User: Which surface of the target does the binder cover? The target is the flagellar protein FliT from an unclassified Nitrospira, possibly just one domain.

Target sequence: MIGVIADGEIRRDELERLTVSARDAAEQGRWDLVDECYRLRDIAMQGASIPRQDAERMLSSDRQVQERALVAKAAVAELLRESQAVRLRLSRLRHGAGTMGTIDRKA

Starting binder: EDDEREERVEARSRLLEAMIRRVRAILSLAAGDGSGPFSDRRRRAAWRVLEEVIEEAERELEEIERLLDELERRRR

Here is the predicted structure of the unmutated complex.
Amino acid sequence: MIGVIADGEIRRDELERLTVSARDAAEQGRWDLVDECYRLRDIAMQGASIPRQDAERMLSSDRQVQERALVAKAAVAELLRESQAVRLRLSRLRHGAGTMGTIDRKA
Amino acid sequence: EDDEREERVEARSRLLEAMIRRVRAILSLAAGDGSGPFSDRRRRAAWRVLEEVIEEAERELEEIERLLDELERRRR
């Protein structure tokens, strides 16, 4: 009967577990799991008073998740640029390269 | 014939760009950069495995590039 630890310790363990799981999910690129972990963490934190040391660890971990998201966002921005380049190539193909002016439009 | 091929490639490229833009928007919200309070459950449910979607987008882009290379070669 060791497990009658105060509700605060059980909740603290759950908050830490969810925070670590979110970080691990971000490292794996599983942003759906990151979102779920944070949703569950918000529920567990309702009405809770978080010790300063725990809050600082959670914020430090959340910053790592945010940095990872920014890296992923930059990679997706590169994909968008490449997609737009492909569409420009297609436009050139359909309209011909080097269309300059109407002067050369001799029928 | 060639026009139908070009139209299909264009449609694929438009869908690809729309998908990439949606992924970017989702990542921006996940990063906490959006000033809007959009932790909307509908948005979360639409992107269950975002990394797999990104990998699929990369494959589709490579395929579209191959198709363009062939079309450009034919137009020489």

Advisor: The 76-residue minibinder lays two helices along a mostly helical surface. It runs from the target's Trp31 and Asp35, past Val76, Leu79 and Leu80, to Leu90 and Leu93, which lie among arginines. The structures and binding effects here are all computed, not measured.

User: The starting binder is the current lead until a round beats it. Its Arg48 only grazes target Arg30 and Asp32. Before I put p.Arg48Ile on the order sheet, does it hurt predicted binding?

Advisor: No, it's essentially neutral, so the lead stays. Ile48 just brushes target Asp32, and neither side chain seems to contribute much here.

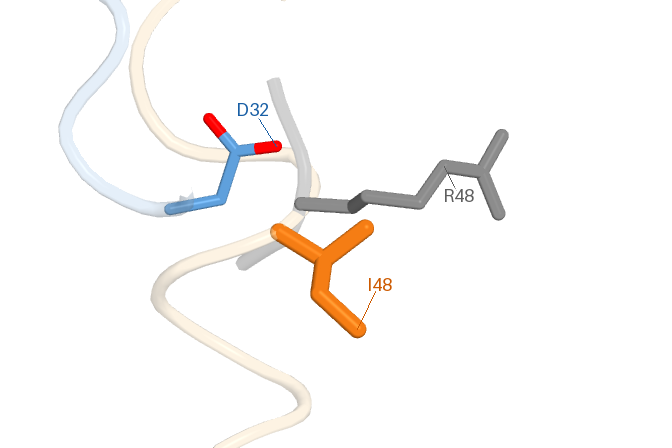
The p.Arg48Ile site beside target Asp32, with the old side chain gray, the new one orange and target residues blue. The close-ups each come from a single predicted structure, whose polar contacts are dashed; some don't hold up in repeat predictions, and the text doesn't count them.

User: Binder Glu72 forms a salt bridge with target Arg89. Does p.Glu72Asp improve predicted binding?

Advisor: No, it makes it worse and is dropped. The complex has no reliable modelled arrangement, so new contacts are unknown. Aspartate keeps the charge but is one carbon shorter, so reach may matter.

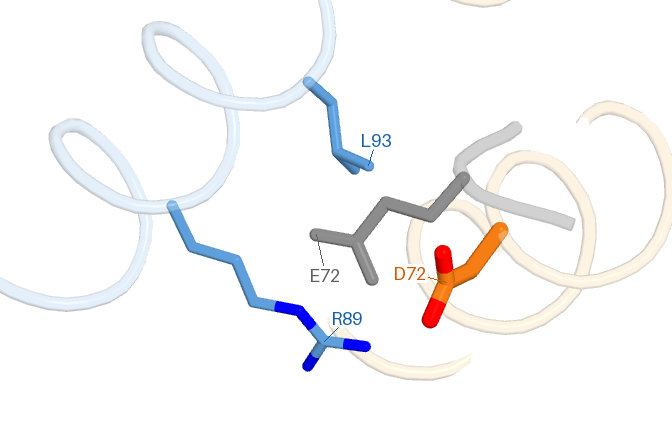
The p.Glu72Asp site with target Arg89 and Leu93.

User: Binder Glu17 touches target Leu80, hydrogen-bonds to Gln84 and pairs with Arg87, while binder Asp69 pairs with target Arg89. Does binding survive p.Glu17Lys with p.Asp69Glu intact?

Advisor: No, it is predicted to weaken, and both are discarded. The binder can't be placed with confidence. Lysine facing the target's Arg87 could be repelled, but the two substitutions aren't tested apart.

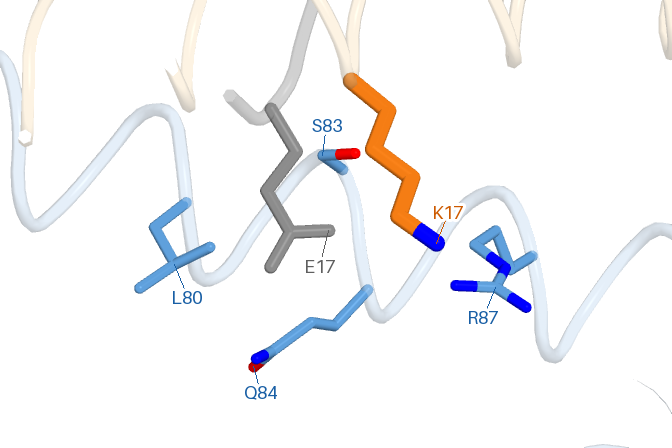
The p.Glu17Lys site with target Leu80, Ser83, Gln84 and Arg87.

User: Binder Arg24 lies against target Val76 and Leu80, while binder Ala30 and Glu62 have no lasting contact. Tell me whether p.Arg24Met, p.Ala30Ile and p.Glu62Arg together leave binding better or worse.

Advisor: Better, by prediction, and this becomes the current lead. Met24 rests on target Lys73, Val76 and Ala77, Ile30 reaches target Ala69, and Arg62 stays clear. Nonpolar side chains plausibly suit this largely hydrophobic patch, though no single substitution can take the credit.

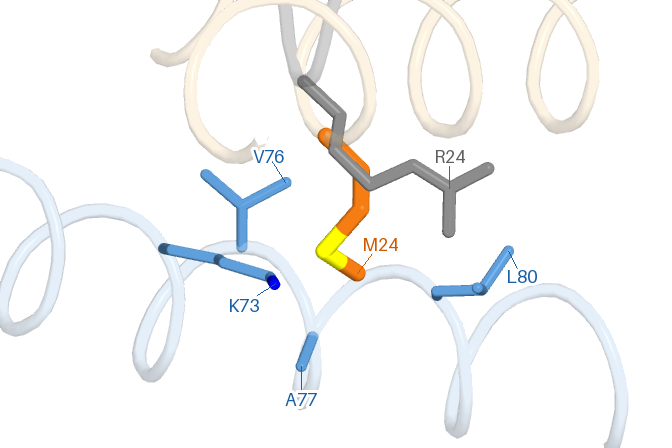
The p.Arg24Met site with target Lys73, Val76, Ala77 and Leu80.

User: Binder Trp47 leans on target Trp31. Is binding gained or reduced with p.Trp47Met?

Advisor: Gained, in the prediction, so Met47 is carried forward. It contacts target Asp32 and Asp35, and its backbone hydrogen-bonds to that of Asp32. A flexible chain may let the backbones meet more easily than a rigid ring does.

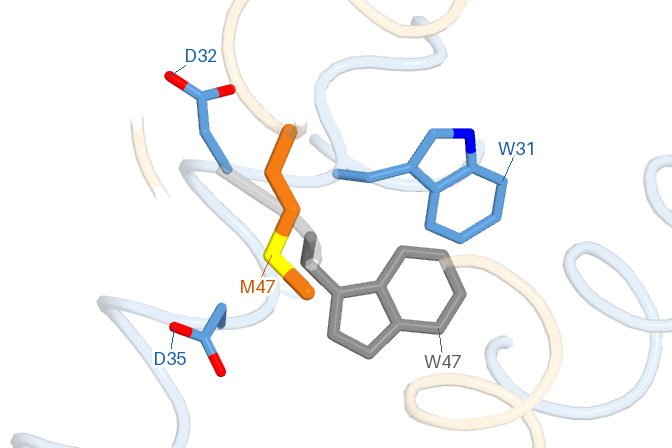
The p.Trp47Met site with target Trp31, Asp32 and Asp35.

User: Binder Glu6 and Glu10 both pair with target Arg94, and touch Leu93 and Leu90 respectively. Binder Glu51 touches target Gly29. If we make p.Glu6Met, p.Glu10Asp and p.Glu51Gln, do we lose affinity?

Advisor: No, predicted affinity is kept, and so is the current lead. Met6 lies on target Leu90, Leu93 and Arg94, Asp10 preserves its salt bridge, and Gln51 skims target Gly29. Added nonpolar contact may offset the ion pair lost at binder position 6.

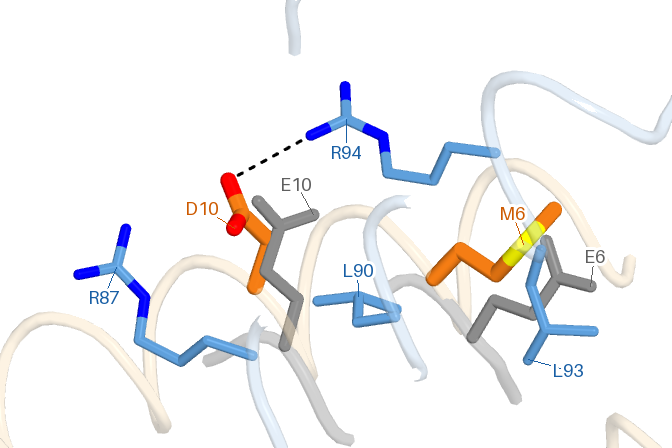
The p.Glu6Met and p.Glu10Asp sites with target Arg87, Leu90, Leu93 and Arg94.

User: Does p.Glu6Met alone, replacing the glutamate that touches target Leu93 and pairs with Arg94, hurt predicted binding?

Advisor: No, it's about neutral and isn't adopted. Met6 touches both residues without the salt bridge, which suggests that this ion pair is dispensable.

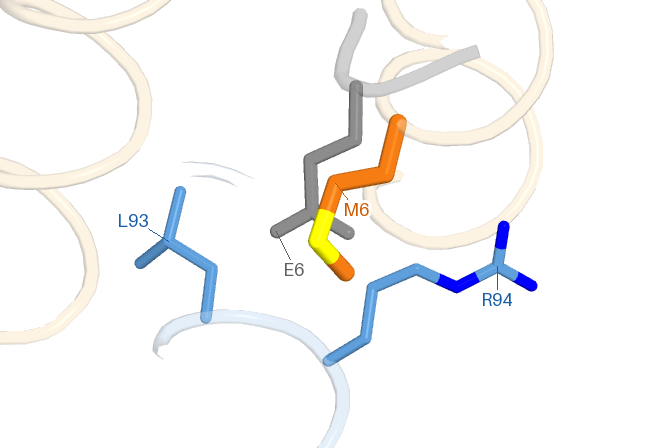
The p.Glu6Met site with target Leu93 and Arg94.

User: Binder Ser13 sits against target Arg87. Does p.Ser13Leu improve binding?

Advisor: No, the prediction is roughly neutral, so serine stays. Leu13 adds target Val86, while binder Leu27 loses target Val76 and binder Asp33 loses its salt bridge to target Lys73. Gains and losses may cancel.

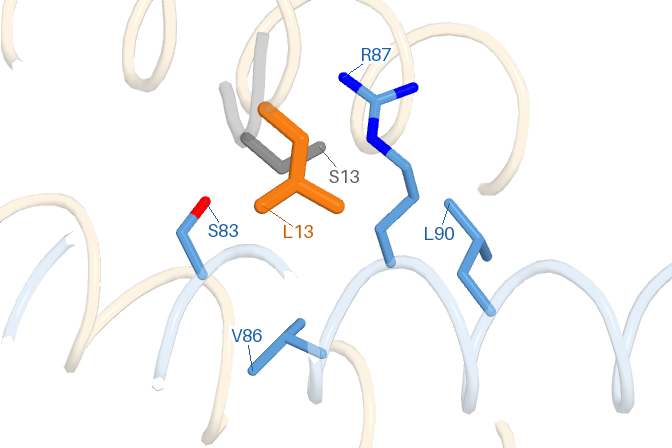
The p.Ser13Leu site with target Ser83, Val86, Arg87 and Leu90.

User: Binder Glu10 touches target Leu90 and pairs with Arg94, and binder Leu68 nestles among target Val86, Arg89 and Leu90. Does binding survive p.Glu10Lys with p.Leu68Glu?

Advisor: No, predicted binding weakens sharply, with no trustworthy pose, and both are dropped. Lysine would face a positive charge and glutamate would enter a greasy patch. Either could be responsible.

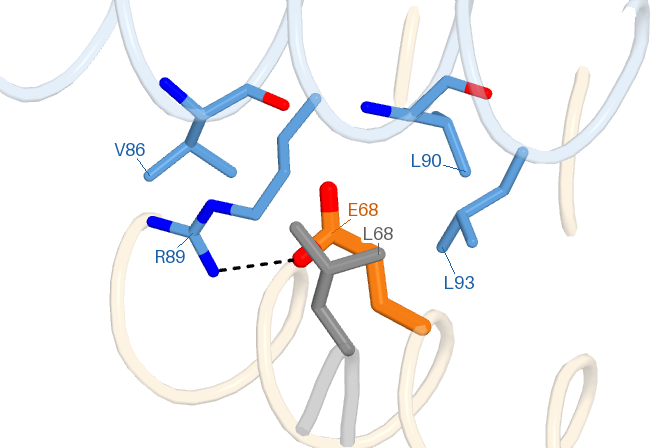
The p.Leu68Glu site with target Val86, Arg89, Leu90 and Leu93.

User: Binder Ala31 touches target Leu70. Does p.Ala31Val leave binding better or worse than in the current lead?

Advisor: Worse, as modelled, so alanine stays. Val31 touches target Ala69 as well as Leu70, so contacts alone don't explain it. A branched side chain may sit poorly at this helix end.

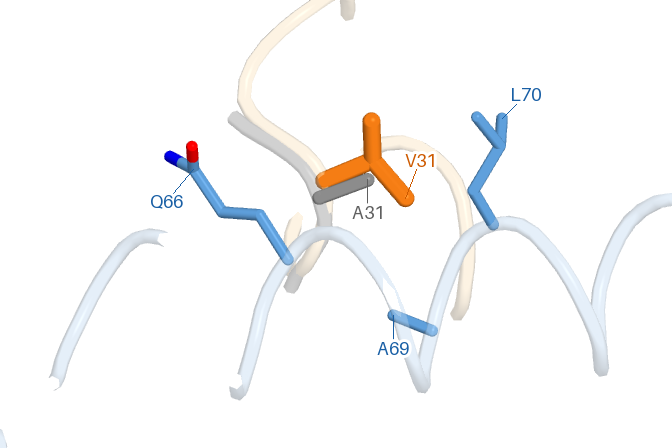
The p.Ala31Val site with target Gln66, Ala69 and Leu70.

User: Binder Arg43 pairs with target Asp35, and binder Met47 contacts target Asp32 and Asp35. Is binding gained or reduced with p.Arg43Val plus p.Met47Ala?

Advisor: It is predicted to be gained, making this the current lead. Val43 has no steady contact. Ala47 touches target Trp31 and keeps the backbone bond to Asp32, while binder Phe38 gains target Asp35. The region may settle differently, but this round can't separate the substitutions.

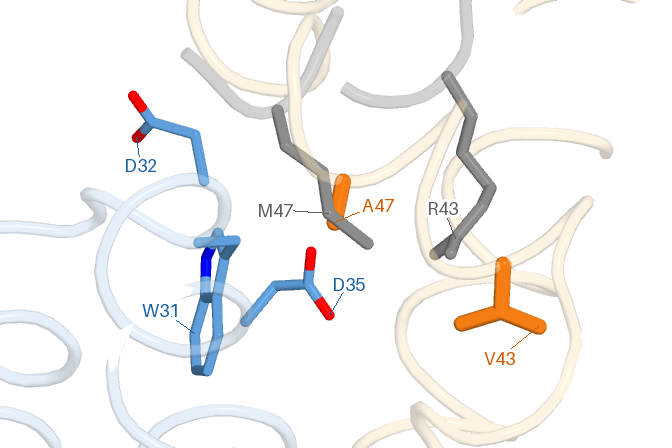
The p.Met47Ala and p.Arg43Val sites with target Trp31, Asp32 and Asp35.

User: Binder Glu10 still touches target Leu90 and pairs with Arg94. If we make p.Glu10Asp alone, do we lose affinity?

Advisor: No, computed affinity holds, and the lead is unchanged. Asp10 keeps both interactions, so the shorter acid apparently reaches far enough here.

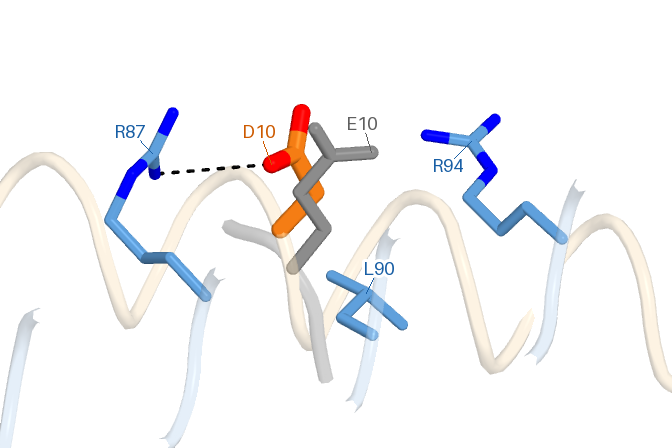
The p.Glu10Asp site with target Arg87, Leu90 and Arg94.

User: Binder Ser13 still meets target Arg87. Before I order p.Ser13Leu on this lead, does it hurt binding?

Advisor: No, it's predicted to be essentially neutral, and isn't kept. Leu13 again adds target Val86, while binder Arg14 loses contact with target Arg87. Extra bulk here seems tolerated but unrewarded.

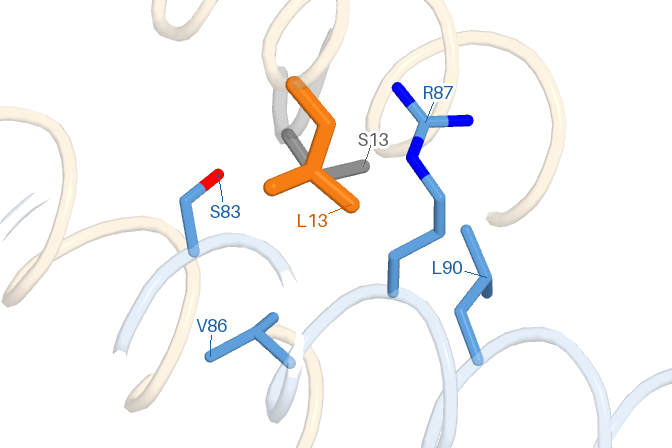
The p.Ser13Leu site with target Ser83, Val86, Arg87 and Leu90.

User: Binder Ala47 touches target Trp31 and shares a backbone hydrogen bond with Asp32. Does p.Ala47Trp improve binding?

Advisor: No, predicted binding gets worse, so it is rejected. Trp47 contacts target Trp31, Val34 and Asp35, but the backbone bond is absent, and binder Phe38 loses target Val34 and Asp35. The large ring probably holds the backbones apart.

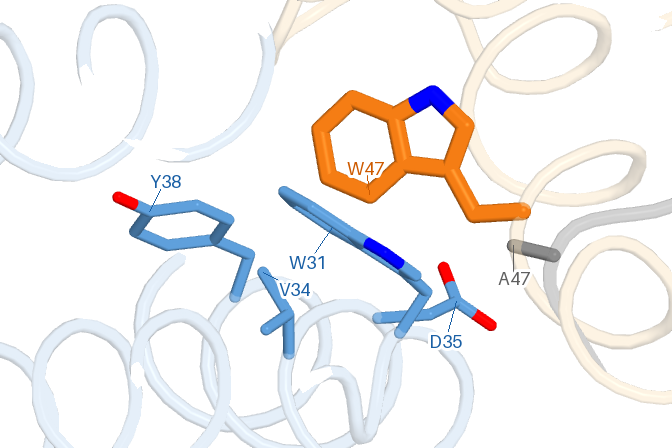
The p.Ala47Trp site with target Trp31, Val34, Asp35 and Tyr38.

User: Binder Ile54 rests on target Val76, binder Glu72 pairs with target Arg89, and binder Arg75 lies on target Leu93. Does binding survive p.Ile54Tyr, p.Glu72Leu and p.Arg75Val intact?

Advisor: No, it weakens greatly in the prediction, and none is kept. Tyr54 only grazes target Trp31, Leu72 hardly meets target Leu93, and Val75 loses contact. Binder Glu10 also switches from target Arg94 to Arg87, suggesting a shifted binder. The lost Arg89 salt bridge may contribute, but the blame can't be divided.

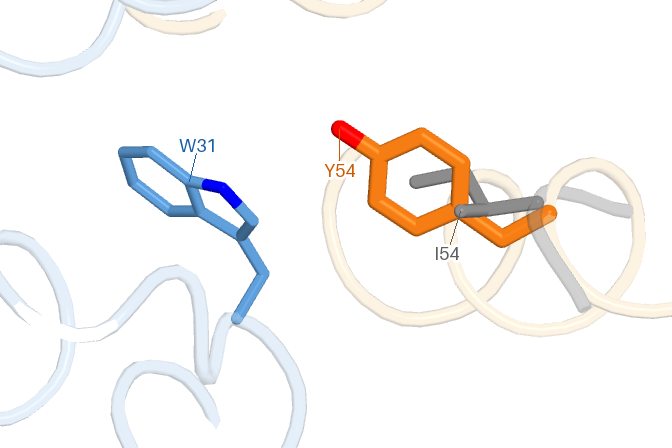
The p.Ile54Tyr site near target Trp31, with the old binder laid onto the new pose.

User: Binder Ala47 still has its contact with target Trp31 and its backbone bond to Asp32. Does p.Ala47Met leave binding better or worse?

Advisor: Better, by prediction, giving a new current lead. Met47 contacts target Trp31, Val34 and Asp35 while keeping the backbone bond, and binder Arg44 gains a salt bridge to target Asp35. Methionine seems to fill space that alanine leaves, without tryptophan's rigid bulk. This design differs from the round five lead only by Val43, so p.Arg43Val probably drove the gain in round eleven.

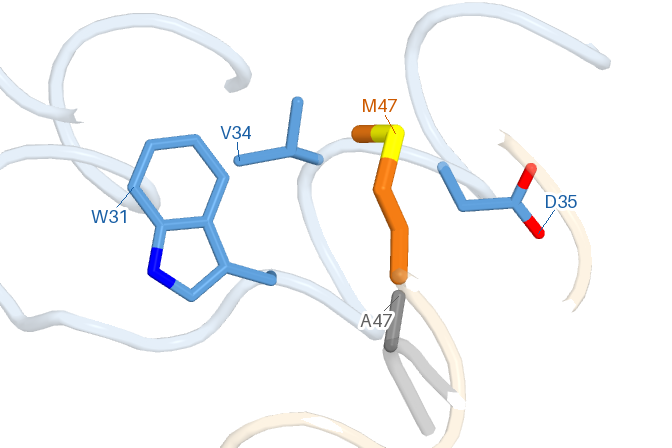
The p.Ala47Met site with target Trp31, Val34 and Asp35.

User: Binder Glu51 now pairs with target Arg30 and sits near the like charge of Asp32. Is binding gained or reduced with p.Glu51Gln?

Advisor: Neither; predicted binding is about unchanged, so glutamate stays. Gln51 only brushes target Gly29 and Arg30. Removing the charge may give up attraction and repulsion in similar measure.

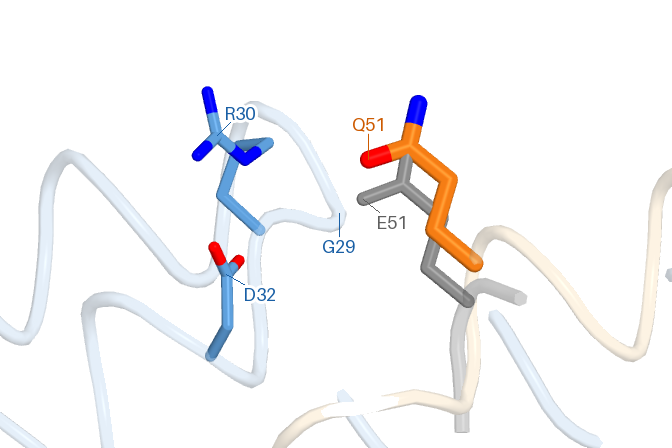
The p.Glu51Gln site with target Gly29, Arg30 and Asp32.

User: Binder Glu6 now touches target Leu93 and Arg94 without a salt bridge. If we make p.Glu6Met here, do we lose affinity?

Advisor: No, modelled affinity is kept, and the lead stands. Met6 adds target Leu90, but this edge of the interface seems indifferent to the swap.

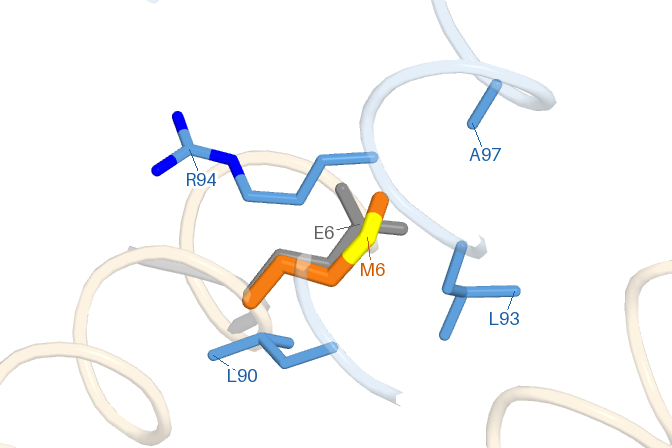
The p.Glu6Met site with target Leu90, Leu93, Arg94 and Ala97.

User: Binder Arg21 touches target Leu80, the binder's loop residue Phe38 lies against target Tyr38, Val65 and Gln66, and binder Arg44 pairs with target Asp35 and Asp42. Before I order p.Arg21Pro, p.Phe38Val and p.Arg44Leu together, do they hurt binding?

Advisor: Yes, predicted binding suffers badly, and all are dropped. Pro21 and Val38 make no lasting contact, and Leu44 touches target Asp35 but cannot form salt bridges. Proline may also distort the binder's first helix, as binder Glu17 and Met24 both lose target Leu80. The individual costs are unknown.

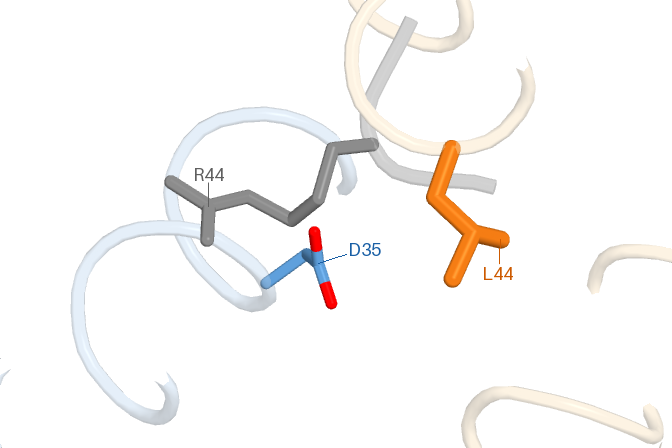
The p.Arg44Leu site beside target Asp35, with the old binder laid onto the new pose.

User: Which design is best overall, and what does this target want from a binder?

Advisor: The round sixteen design, carrying p.Arg24Met, p.Ala30Ile, p.Arg43Val, p.Trp47Met and p.Glu62Arg. It is predicted to bind far better than the start, with a confidently modelled interface.

Its sequence: EDDEREERVEARSRLLEAMIRRVMAILSLIAGDGSGPFSDRRVRAAMRVLEEVIEEAERELREIERLLDELERRRR

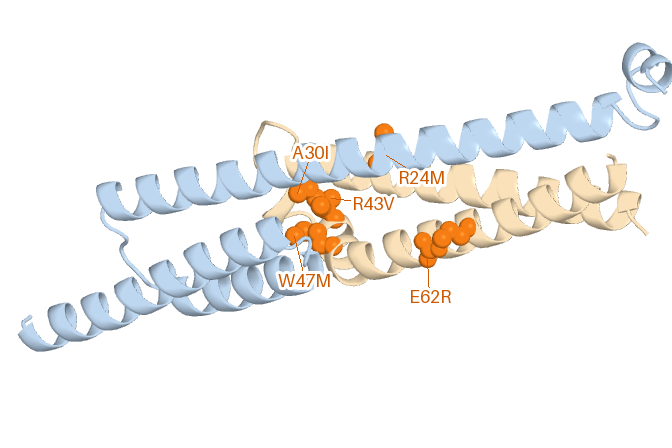
The whole final complex, with the target pale blue, the binder pale orange and side chains that differ from the start as orange spheres.

Advisor: The predictions favor nonpolar side chains along the target's hydrophobic stripe, from Trp31 through Val76 and Leu80 to Leu90. Binder Ile20, Met24, Leu27, Ile30, Ile54, Leu61 and Leu68 supply them, with Phe38 against target Tyr38, though none is tested alone. At binder position 47, methionine beats both alanine and tryptophan. Position 43 prefers valine to arginine, and position 31 prefers alanine to valine.

Around that stripe, the predictions favor complementary charge: binder Glu17 facing target Arg87, Asp69 and Glu72 facing target Arg89, either acid at position 10 facing target Arg94, and Arg44 facing target Asp35 and Asp42. Binder positions 6, 13, 48 and 51 tolerate the substitutions tried.

They argue against shortening binder Glu72 and, less certainly because these came in groups, against lysines facing the target's arginines, charge at binder position 68, tyrosine at 54, proline in the first helix, and giving up Phe38 or Arg44.